# Redesigning an antibody Fv against a SelB winged-helix domain

The target is a bacterial protein containing the fourth winged-helix domain of elongation factor SelB.

Target sequence: MQVPSPDELINTLKLDRNTARKIIQLMVKENALVKISDDMLIHRATVDKLIADVKALKSKNPKMGVGEFKDLTGVSRKFAIPLLEYLDRQRVTRRVGDERMIL

Starting heavy chain (HC) and light chain (LC), each numbered sequentially: VH: QVQLQQSGAELAKPGASVNLSCKASGYTFTSGQMHWVKQRPGQGLEWIGYIKPKFGIASYNQQFKDKATLTADKSSSTAYMQLSRLTYEDSSVYYCARSNKYLLGIFSYFDVWGTGTTVTVSS VL: DVLMTQIPLSLPVSLGDQASISCRSSQNLIDFLGNNGLEWYLQKPGQSPKLLIYKGSNRASGVPDRFSGSGSGTDFTLKISRVEAEDLGVYYCFQGMAVTLTFGSGTKLEIK

The predicted pose of the binder on its target:
């Protein structure tokens, strides 16, 4: 599954570039979009569902590799790594080598 | 062709537990989510939670977190809900319903529903 | 939780009438990409609920074109252009977007 880039999001708005950029900035400020990385914006509801599923995995196995995370989310490694780093920043996971511990 | 067959009616006493089943056929059981919905007699619908059978993980409506336990058996394509510490308020029809898979960009909708299981809690 | 408010709770009609049911959500159900998390279900007497409308306006398989869903943001409407006897039952709006999924309280469509 592909996550749209900021430029792809701008194009879907069918507005001039400056207006579209301002709307995106407002949505991030209002927490409707979550900035995962410079190139990756995701709807808050999607992020919340992701966090809930990751937390539910803890009772099965508190260690999660990138492969398992890719299976859970359906994204490629290109998108999986920024999402995992976001989860680390949110204290949902902690990096331990090539794996994550679910906190 | 897609079907969700639910187990038969349950009669239980307060304080007991019951196990409800929902057997899926006509699609790949591990490709989506199985949801559970409560309906009290003459009343509306309340979402209980879901299970993702592929991973064995569940998510619950907070109101049901201490009441319901959701599990799945991939080999039999069957989802289960255990209701514990039953009270008269648990007397209801319980439906299973499947929804689409994938996390990103997909909102849940229930395109196939089970036939419902009536649970009656009586002294 | 996202609160889903339906109006009216009961809608008496004559066969052949147009019917209109409103649903309001406490949160925006349309995302940045235009995806709509609003759905409508019909539960006929003695039956399981059935999906009527998903993504705000898409009719499910087998749903007649006299059913139409519309709306944006937090305000949504289900319309039935000419009510038939098979349309009687309870209509629920529903949001599939949030972590906790919620139904509206229901609107009973019944004969005057």
């Amino acid at each position: 599954m592909q996550v749209p880039s900021p430029d792809e999001l701008i194009n879907t708005l069918k507005l001039d570039r400056n207006t579209a950029r301002k709307i995106i900035q407002l949505m991030v400020k209002e927490n409707a979009l979550v900035k995962i990385s410079d190139d990756m914006l995701i709807h808050r509801a999607t992020v919340d569902k992701l966090i809930a599923d990751v937390k539910a995995l803890k009772s099965k196995n508190p260690k999660m590799g990138v492969g398992e995370f890719k299976d859970l989310t359906g994204v490629s490694r290109k998108f999986a790594i920024p999402l995992l780093e976001y989860l680390d920043r949110q204290r949902v996971t902690r990096r331990v080598g090539d794996e994550r511990m679910i906190l | 062709q897609v079907q969700l067959q639910q187990s038969g009616a349950e009669l239980a006493k307060p304080g007991a537990s019951v196990n409800l089943s929902c057997k899926a056929s006509g699609y790949t059981f591990t490709s989506g989510q199985m949801h559970w919905v409560k309906q009290r007699p003459g009343q509306g619908l309340e979402w209980i939670g879901y299970i993702k059978p592929k991973f064995g993980i569940a998510s619950y409506n907070q109101q049901f977190k201490d009441k319901a336990t959701l599990t799945a058996d991939k080999s039999s394509s069957t989802a289960y809900m255990q209701l514990s510490r039953l009270t008269y308020e648990d007397s209801s029809v319980y439906y299973c319903a499947r929804s689409n898979k994938y996390l990103l960009g997909i909102f849940s909708y229930f395109d196939v529903w089970g036939t419902g299981t009536t649970v009656t809690v009586s002294s | 939780d996202v609160l889903m408010t339906q109006i009216p709770l009961s809608l008496p009609v004559s066969l052949g009438d147009q019917a209109s049911i409103s649903c309001r959500s406490s949160q925006n159900l349309i995302d940045f990409l235009g995806n709509n998390g609003l759905e409508w279900y019909l539960q006929k007497p003695g039956q399981s609920p059935k999906l009527l409308i998903y993504k705000g306006s898409n009719r499910a398989s087998g749903v007649p074109d006299r059913f139409s869903g519309s709306g944006s943001g937090t305000d949504f409407t289900l319309k039935i252009s000419r009510v038939e006897a098979e349309d009687l039952g309870v209509y629920y709006c529903f949001q599939g977007m949030a972590v906790t999924l919620t139904f509206g309280s229901g609107t009973k469509l019944e004969i005057k």

All structures and binding effects here are predictions from modelled interfaces, not measurements.

## Design 1

We change HC lysine 52 to histidine and HC leucine 103 to serine. The lysine forms a salt bridge with target Asp53, while the leucine grazes target Thr73. Predicted binding drops, so the starting design stays.

The pose shifts, and HC His52 hydrogen-bonds to the backbone of target Asp71 instead. LC Met97 also loses its backbone hydrogen bond to target Lys49. Histidine is shorter than lysine and mostly uncharged, so it probably makes a poor partner for the aspartate.

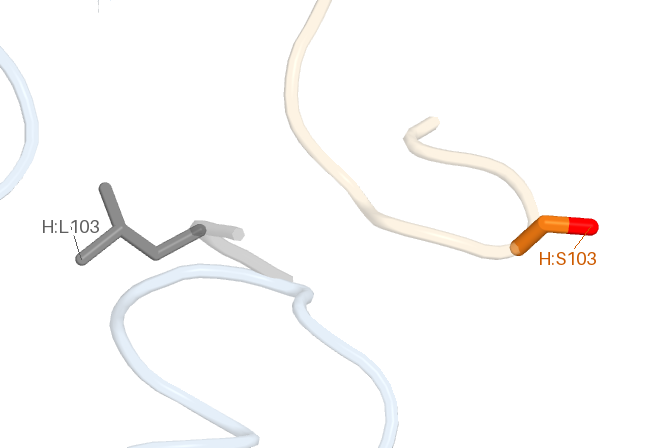
HC leucine 103 to serine, with the old side chain (gray) overlaid on the pose of the new (orange) and no target residue (otherwise blue) near enough to draw. Each close-up shows one of several predicted models, with close polar atoms joined by dashes; the description keeps to bonds found in a majority of the models.

## Design 2

The replacements are HC tyrosine 50 to asparagine, HC phenylalanine 55 to tyrosine and LC valine 99 to lysine. The original residues respectively hydrogen-bond to target Asp53, lie against target Asp71 and Leu72, and touch target Asp48 and Lys49. Next to the starting design, this variant is predicted to bind far worse.

No reliable pose emerges, so contacts cannot explain the loss. Asparagine may be too short to reach the aspartate, and the new lysine may repel target Lys49.

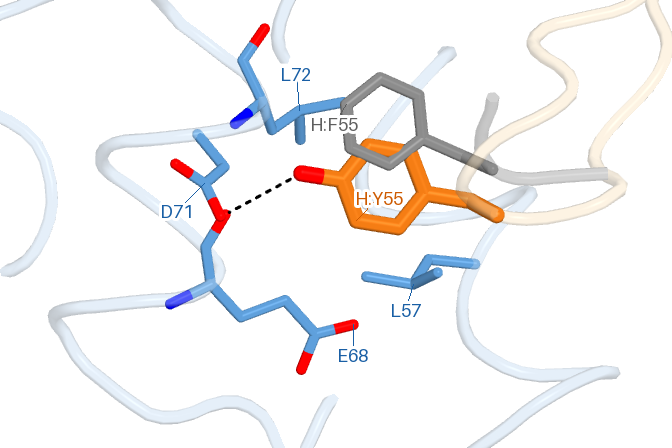
HC phenylalanine 55 to tyrosine, with target Leu57, Glu68, Asp71 and Leu72.

## Design 3

We change HC phenylalanine 55 to lysine and LC leucine 33 to isoleucine. The ring rests on target Asp71 and Leu72, and the leucine on target Pro4 and Leu9. Modelled binding deteriorates sharply versus the starting design.

The binder cannot be placed with confidence. Trading an aromatic face for a charge beside target Leu72 is a plausible cost, though isoleucine's different branching could also matter.

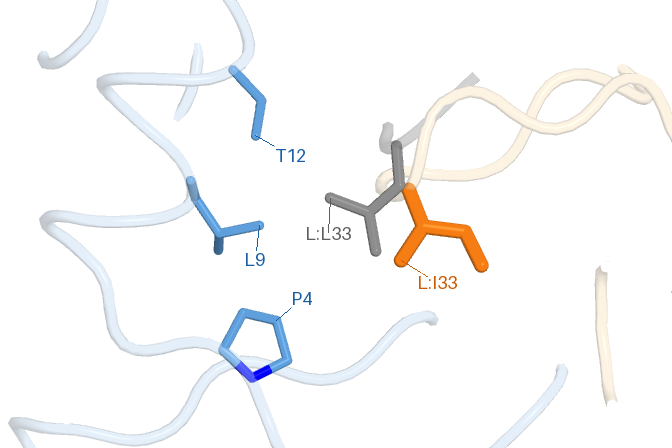
LC leucine 33 to isoleucine, overlaid on the earlier pose, with target Pro4, Leu9 and Thr12.

## Design 4

Next come HC isoleucine 57 to leucine and LC phenylalanine 32 to alanine. The isoleucine contacts target Asp53, Ala56 and Leu57, and the phenylalanine covers target Leu9, Leu13, Met27 and Leu33. Binding falls in the prediction, and neither replacement is kept.

Both new side chains only skim the target. Some contacts form elsewhere, but LC Met97 loses its hydrogen bond to target Lys49. Alanine probably leaves the hydrophobic patch uncovered, and leucine may fit its site less snugly.

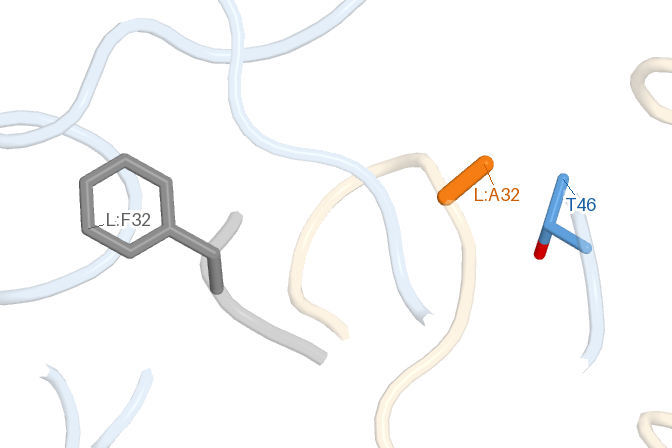
LC phenylalanine 32 to alanine, overlaid in the new pose, with target Thr46.

## Design 5

We change HC tyrosine 50 to phenylalanine, HC phenylalanine 55 to tryptophan and HC serine 108 to aspartate. The original residues respectively hydrogen-bond to target Asp53, rest on target Asp71 and Leu72, and brush target Lys49. Compared with the starting design, the variant is expected to bind worse.

HC Trp55 adds contact with target Leu57, and HC Asp108 forms a salt bridge with target Lys49. HC Phe50, however, lacks the hydroxyl that bonded to target Asp53. That loss may outweigh the gains, since burying a carboxylate with too few partners is costly.

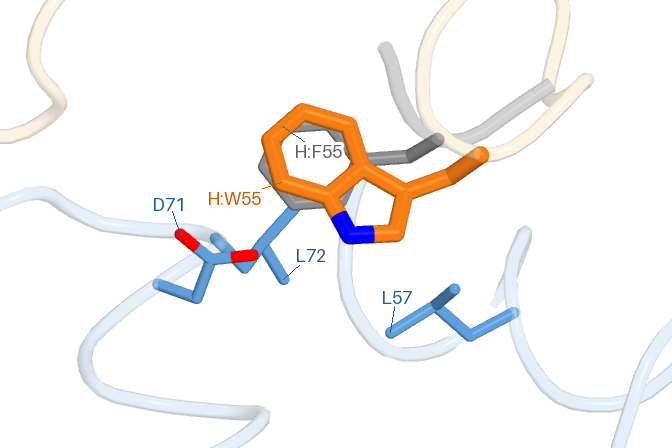
HC phenylalanine 55 to tryptophan, with target Leu57, Asp71 and Leu72.

## Design 6

The only replacement is HC leucine 103 to methionine, at a position that grazes target Thr73. Predicted binding improves over the starting design, making this the best design so far.

HC Met103, in the third heavy-chain binding loop, settles against target Met1. Its longer, unbranched side chain probably reaches a nonpolar surface that leucine cannot. We carry it forward.

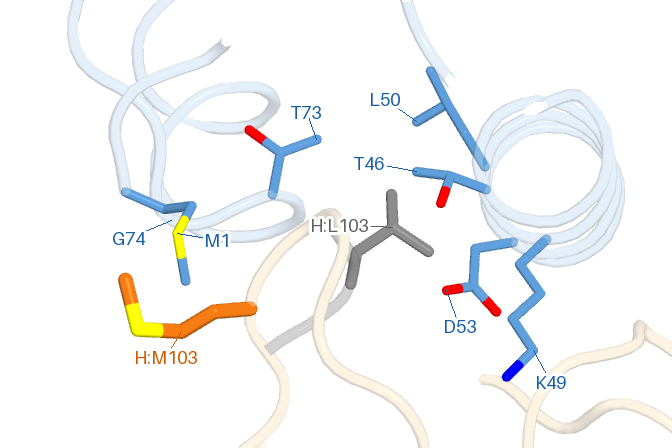
HC leucine 103 to methionine, with target residues including Met1, Thr73 and Gly74.

## Design 7

We change LC leucine 33 to phenylalanine and LC glycine 37 to alanine. The leucine touches target Pro4 and Leu9, while the glycine has no stable target contact. Computed binding drops, and both replacements are discarded.

LC Phe33 meets target Met1 and Pro4 but leaves target Leu9, and LC Ala37 makes no lasting contact. Despite gains elsewhere, the ring may fit the hydrophobic patch poorly, or the added methyl group may strain the loop.

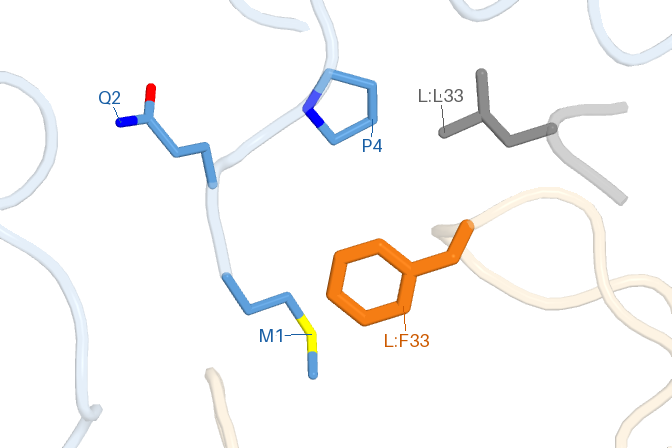
LC leucine 33 to phenylalanine, overlaid in the new pose, with target Met1, Gln2 and Pro4.

## Design 8

The replacements are LC phenylalanine 32 to methionine, LC glycine 96 to glutamine and LC alanine 98 to phenylalanine. Beforehand, the phenylalanine contacts target Met27 and Leu33, the glycine backbone hydrogen-bonds to target Lys49, and the alanine brushes that lysine. Next to the best design so far, this variant is predicted to bind better, and all three are carried forward.

LC Met32 spreads over target Leu9, Leu13, Ile23 and Met27. LC Phe98 rests on target Ala45, and LC Gln96 keeps the backbone bond. Better nonpolar coverage is the likely benefit, though no single replacement can take the credit.

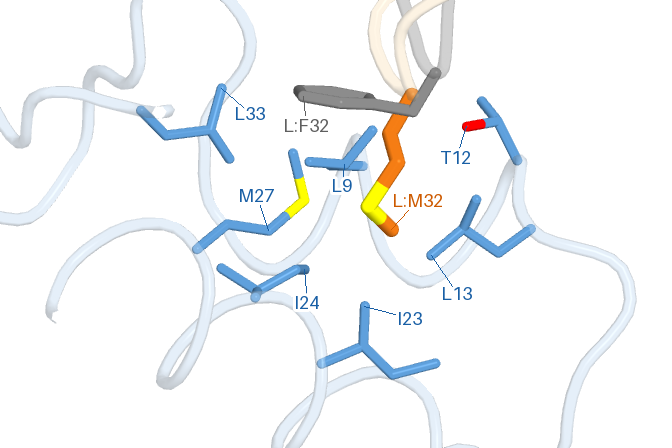
LC phenylalanine 32 to methionine, with target residues including Leu9, Leu13, Ile23 and Met27.

## Design 9

We change HC lysine 52 to tyrosine, HC methionine 103 to asparagine and LC methionine 97 to glutamate. The lysine pairs with target Asp53, HC Met103 now only skims target Gln2, Thr73 and Gly74, and the LC Met97 backbone bonds to target Lys49. Modelled binding deteriorates greatly versus the best design so far.

There is no dependable pose to inspect. Removing the salt bridge is a reasonable suspect, although making both methionine positions polar may contribute.

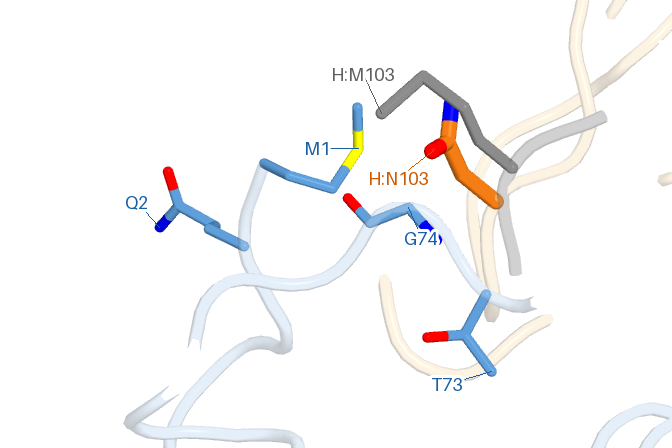
HC methionine 103 to asparagine, with target Met1, Gln2, Thr73 and Gly74.

## Design 10

Here we try HC tyrosine 102 to proline, HC phenylalanine 107 to proline and LC phenylalanine 98 to alanine. The tyrosine lightly touches target Leu72, Thr73 and Gly74, HC Phe107 grazes target Lys49, and LC Phe98 covers target Ala45. Predicted binding falls steeply.

LC Ala98 gains a backbone hydrogen bond to target Lys49 but gives up target Ala45. HC Pro102 keeps the light contacts, HC Pro107 has no steady ones, and HC Leu104 loses its packing against target Thr73. Prolines restrict the backbone and may distort this loop, compounding the loss of the light-chain ring.

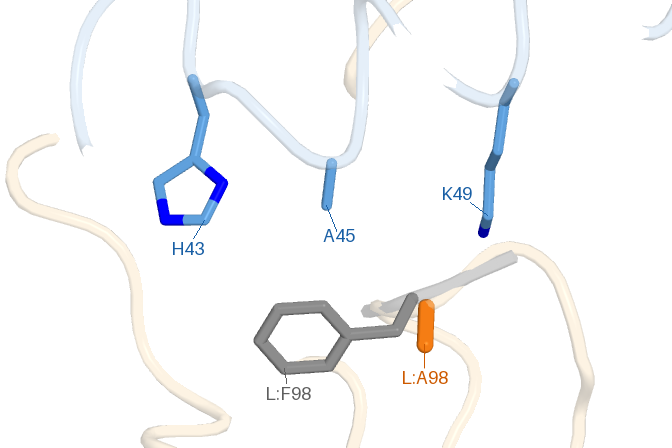
LC phenylalanine 98 to alanine, with target His43, Ala45 and Lys49.

## Design 11

We change LC leucine 33 to methionine and LC methionine 97 to phenylalanine. The leucine sits against target Pro4 and Leu9, and the LC Met97 backbone bonds to target Lys49. This variant is predicted to bind about as well as the best design so far, which stays in place.

LC Met33 keeps only target Pro4, while LC Phe97 adds target His43 and Ala45 and retains the backbone bond. A loss and a gain may cancel, or both replacements may matter little.

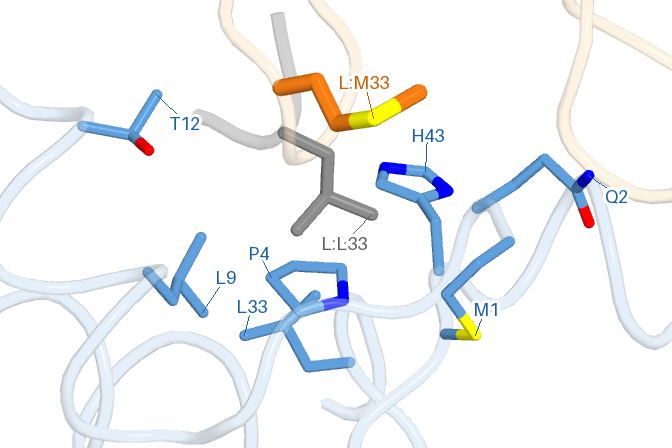
LC leucine 33 to methionine, with target residues including Met1, Pro4 and Leu9.

## Design 12

The replacements are HC leucine 104 to tryptophan, LC aspartate 31 to glutamate and LC leucine 101 to phenylalanine. HC Leu104 nestles among target Ile42, Thr46, Thr73 and Val75, and its backbone bonds to target Gln2 and Thr73. LC Asp31 contacts target His43, and LC Leu101 brushes target Lys49. Computed binding deteriorates severely versus the best design so far.

None of the new residues holds a stable target contact, and LC Met32 loses target Met27. Tryptophan is probably too bulky for the leucine's niche, though its effect is not isolated.

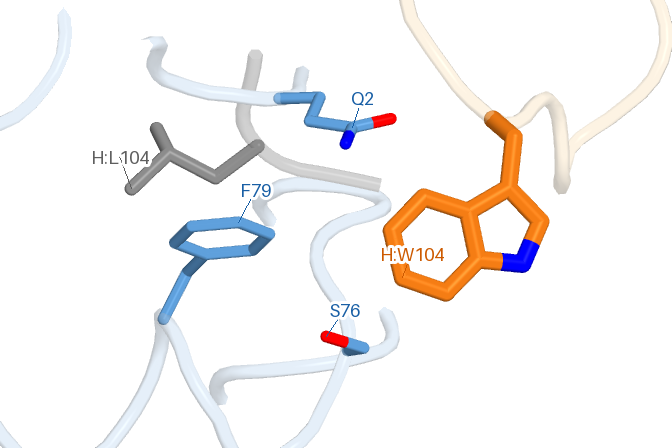
HC leucine 104 to tryptophan, overlaid in the new pose, with target Gln2, Ser76 and Phe79.

## Design 13

We change LC methionine 97 to phenylalanine and LC phenylalanine 98 to alanine. The first position bonds through its backbone to target Lys49, and the second covers target Ala45. Binding drops in the model.

LC Phe97 again contacts target His43 and Ala45 and keeps the bond, while LC Ala98 merely grazes target Lys49. Since LC Phe97 also appears in the neutral design 11, losing the ring at LC 98 is the likelier cause. A ring next door apparently cannot stand in for it.

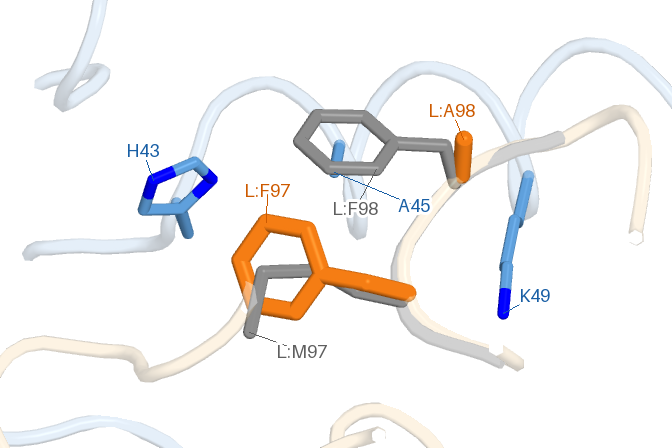
LC methionine 97 to phenylalanine and LC phenylalanine 98 to alanine, with target His43, Ala45 and Lys49.

## Design 14

Next are HC isoleucine 57 to leucine and LC phenylalanine 98 to glutamine. The isoleucine touches target Asp53, Ala56 and Leu57, and the ring lies on target Ala45. Against the best design so far, the variant is expected to bind far worse.

HC Leu57 keeps the same partners, but LC Gln98 finds no steady one. Although new heavy-chain contacts appear, the hydrogen bonds from HC Tyr50 to target Asp53 and from LC Gln96 to target Lys49 disappear. Polar glutamine probably cannot replace the ring's nonpolar contact, and the leucine may add to the disturbance.

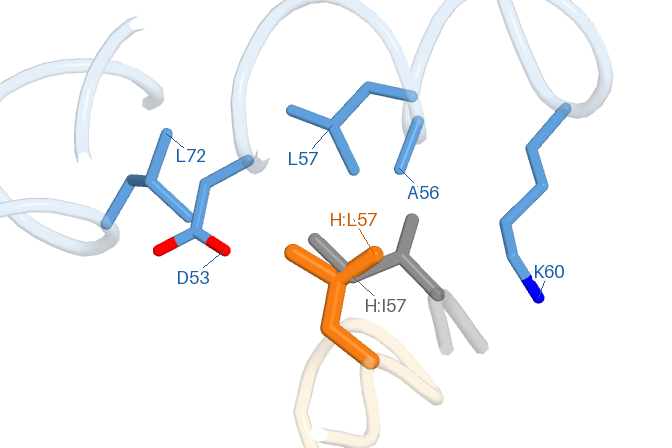
HC isoleucine 57 to leucine, with target Asp53, Ala56, Leu57, Lys60 and Leu72.

## Design 15

We change HC leucine 104 to proline and LC leucine 33 to methionine. The former sits among target Ile42, Thr46, Thr73 and Val75 and makes backbone hydrogen bonds, while the latter touches target Pro4 and Leu9. Predicted binding deteriorates sharply versus the best design so far.

HC Pro104 contacts only target Lys49, and LC Met33 only target Pro4. The methionine also appears in the neutral design 11, so suspicion falls on proline, which lacks both leucine's reach and a backbone hydrogen-bond donor.

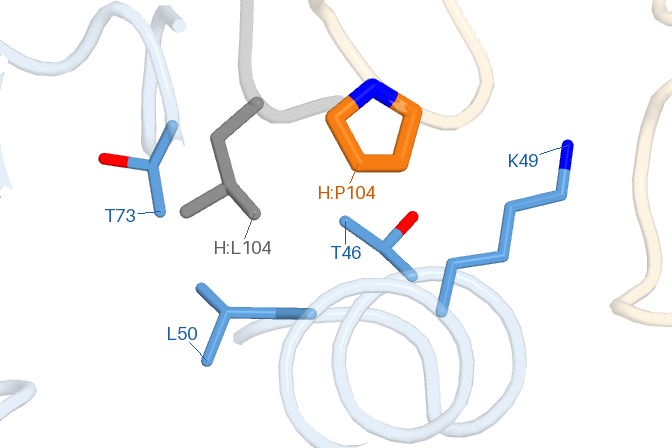
HC leucine 104 to proline, overlaid in the new pose, with target Thr46, Lys49, Leu50 and Thr73.

## Design 16

The sole replacement is HC lysine 52 to alanine, at the salt bridge with target Asp53. Modelled binding plummets, so the lysine stays.

No trustworthy pose results, but this time the effect belongs to one position. The designs with histidine or tyrosine here also lose ground, which suggests that target Asp53 needs a long, positively charged partner.

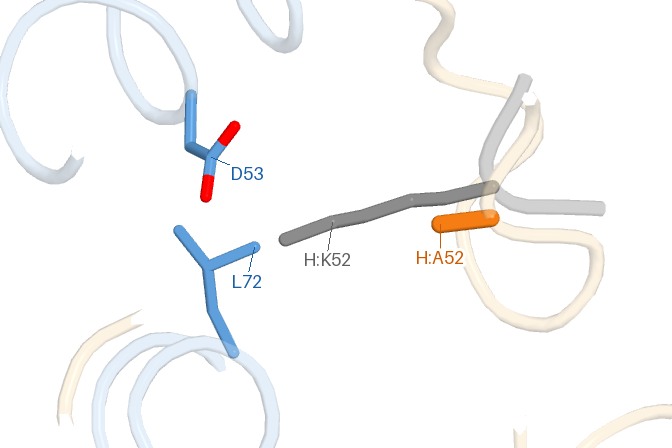
HC lysine 52 to alanine, with target Asp53 and Leu72.

## Design 17

We change HC isoleucine 57 to valine and LC glutamine 96 to glycine, its starting identity. The isoleucine contacts target Asp53, Ala56 and Leu57, and the glutamine backbone bonds to target Lys49. Next to the best design so far, this variant is predicted to bind better, and both replacements are kept.

HC Val57 retains those partners and adds target Leu72, while LC Gly96 preserves the bond. HC Lys52 gains a hydrogen bond to the backbone of target Leu72, and HC Tyr102 settles on target Thr73, which HC Leu104 releases as it leans on target Gln2. The smaller valine may let its loop sit closer, and the glutamine side chain seems dispensable, but their effects cannot be separated.

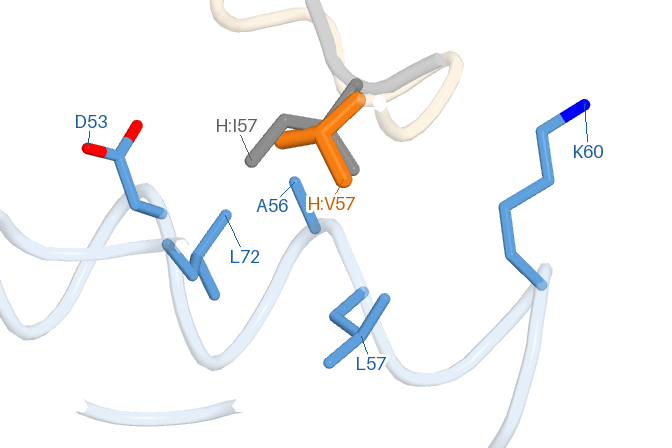
HC isoleucine 57 to valine, with target Asp53, Ala56, Leu57, Lys60 and Leu72.

## Design 18

The replacements are HC lysine 101 to asparagine, HC serine 108 to threonine and LC leucine 101 to tyrosine. The lysine has no lasting target contact, and the other two brush target Lys49. Computed binding deteriorates greatly versus the best design so far.

LC Tyr101 presses against target Lys49, while contacts at the other two positions are unchanged. HC Leu104 switches its backbone bond from target Gly74 to Thr73. These shifts do not explain so large a loss, though the replaced residues may support loop shape.

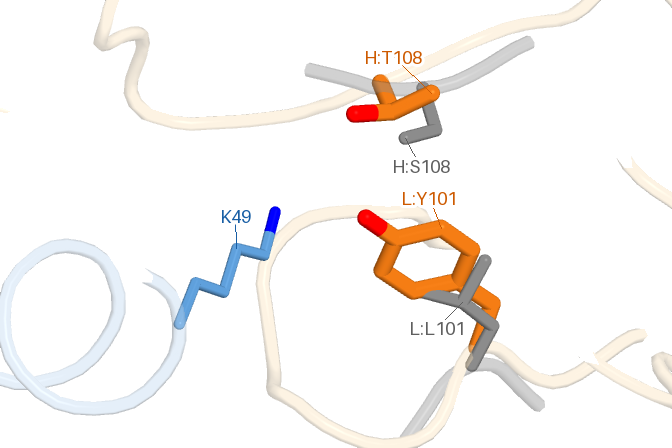
LC leucine 101 to tyrosine and HC serine 108 to threonine, with target Lys49.

## The resulting design

Design 17 is the best overall, with a confidently modelled interface and far better predicted binding than the start. It carries HC isoleucine 57 to valine, HC leucine 103 to methionine, LC phenylalanine 32 to methionine and LC alanine 98 to phenylalanine.

Final sequence: VH: QVQLQQSGAELAKPGASVNLSCKASGYTFTSGQMHWVKQRPGQGLEWIGYIKPKFGVASYNQQFKDKATLTADKSSSTAYMQLSRLTYEDSSVYYCARSNKYMLGIFSYFDVWGTGTTVTVSS VL: DVLMTQIPLSLPVSLGDQASISCRSSQNLIDMLGNNGLEWYLQKPGQSPKLLIYKGSNRASGVPDRFSGSGSGTDFTLKISRVEAEDLGVYYCFQGMFVTLTFGSGTKLEIK

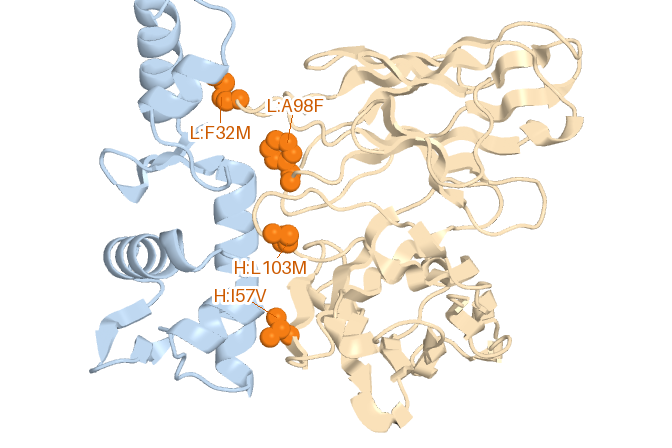
The whole final complex, with the target pale blue, the binder pale orange and side chains that differ from the start as orange spheres.

## What this target wants from a binder

The predictions favor a polar anchor at target Asp53, supplied by the charge of HC Lys52 and the hydroxyl of HC Tyr50. Beside it, aromatic HC Phe55 and compact HC Val57 cover target Leu72, and HC Lys54 pairs with target Asp71.

They also favor well-fitted nonpolar side chains: HC Leu104 against target Thr46, Leu50 and Val75, a flexible methionine at HC 103, LC Met32 and Leu33 on the patch around target Leu9, and an aromatic ring at LC 98 over target Ala45. Target Lys49 is held by the backbones of LC 96 and 97, so glycine suffices at LC 96.

The clearest thing to avoid is removing HC Lys52. Combined replacements also argue against proline or tryptophan at HC 104, alanine at LC 32, and small or polar residues at LC 98. Added contacts alone do not ensure better predicted binding, especially when these anchors are disturbed.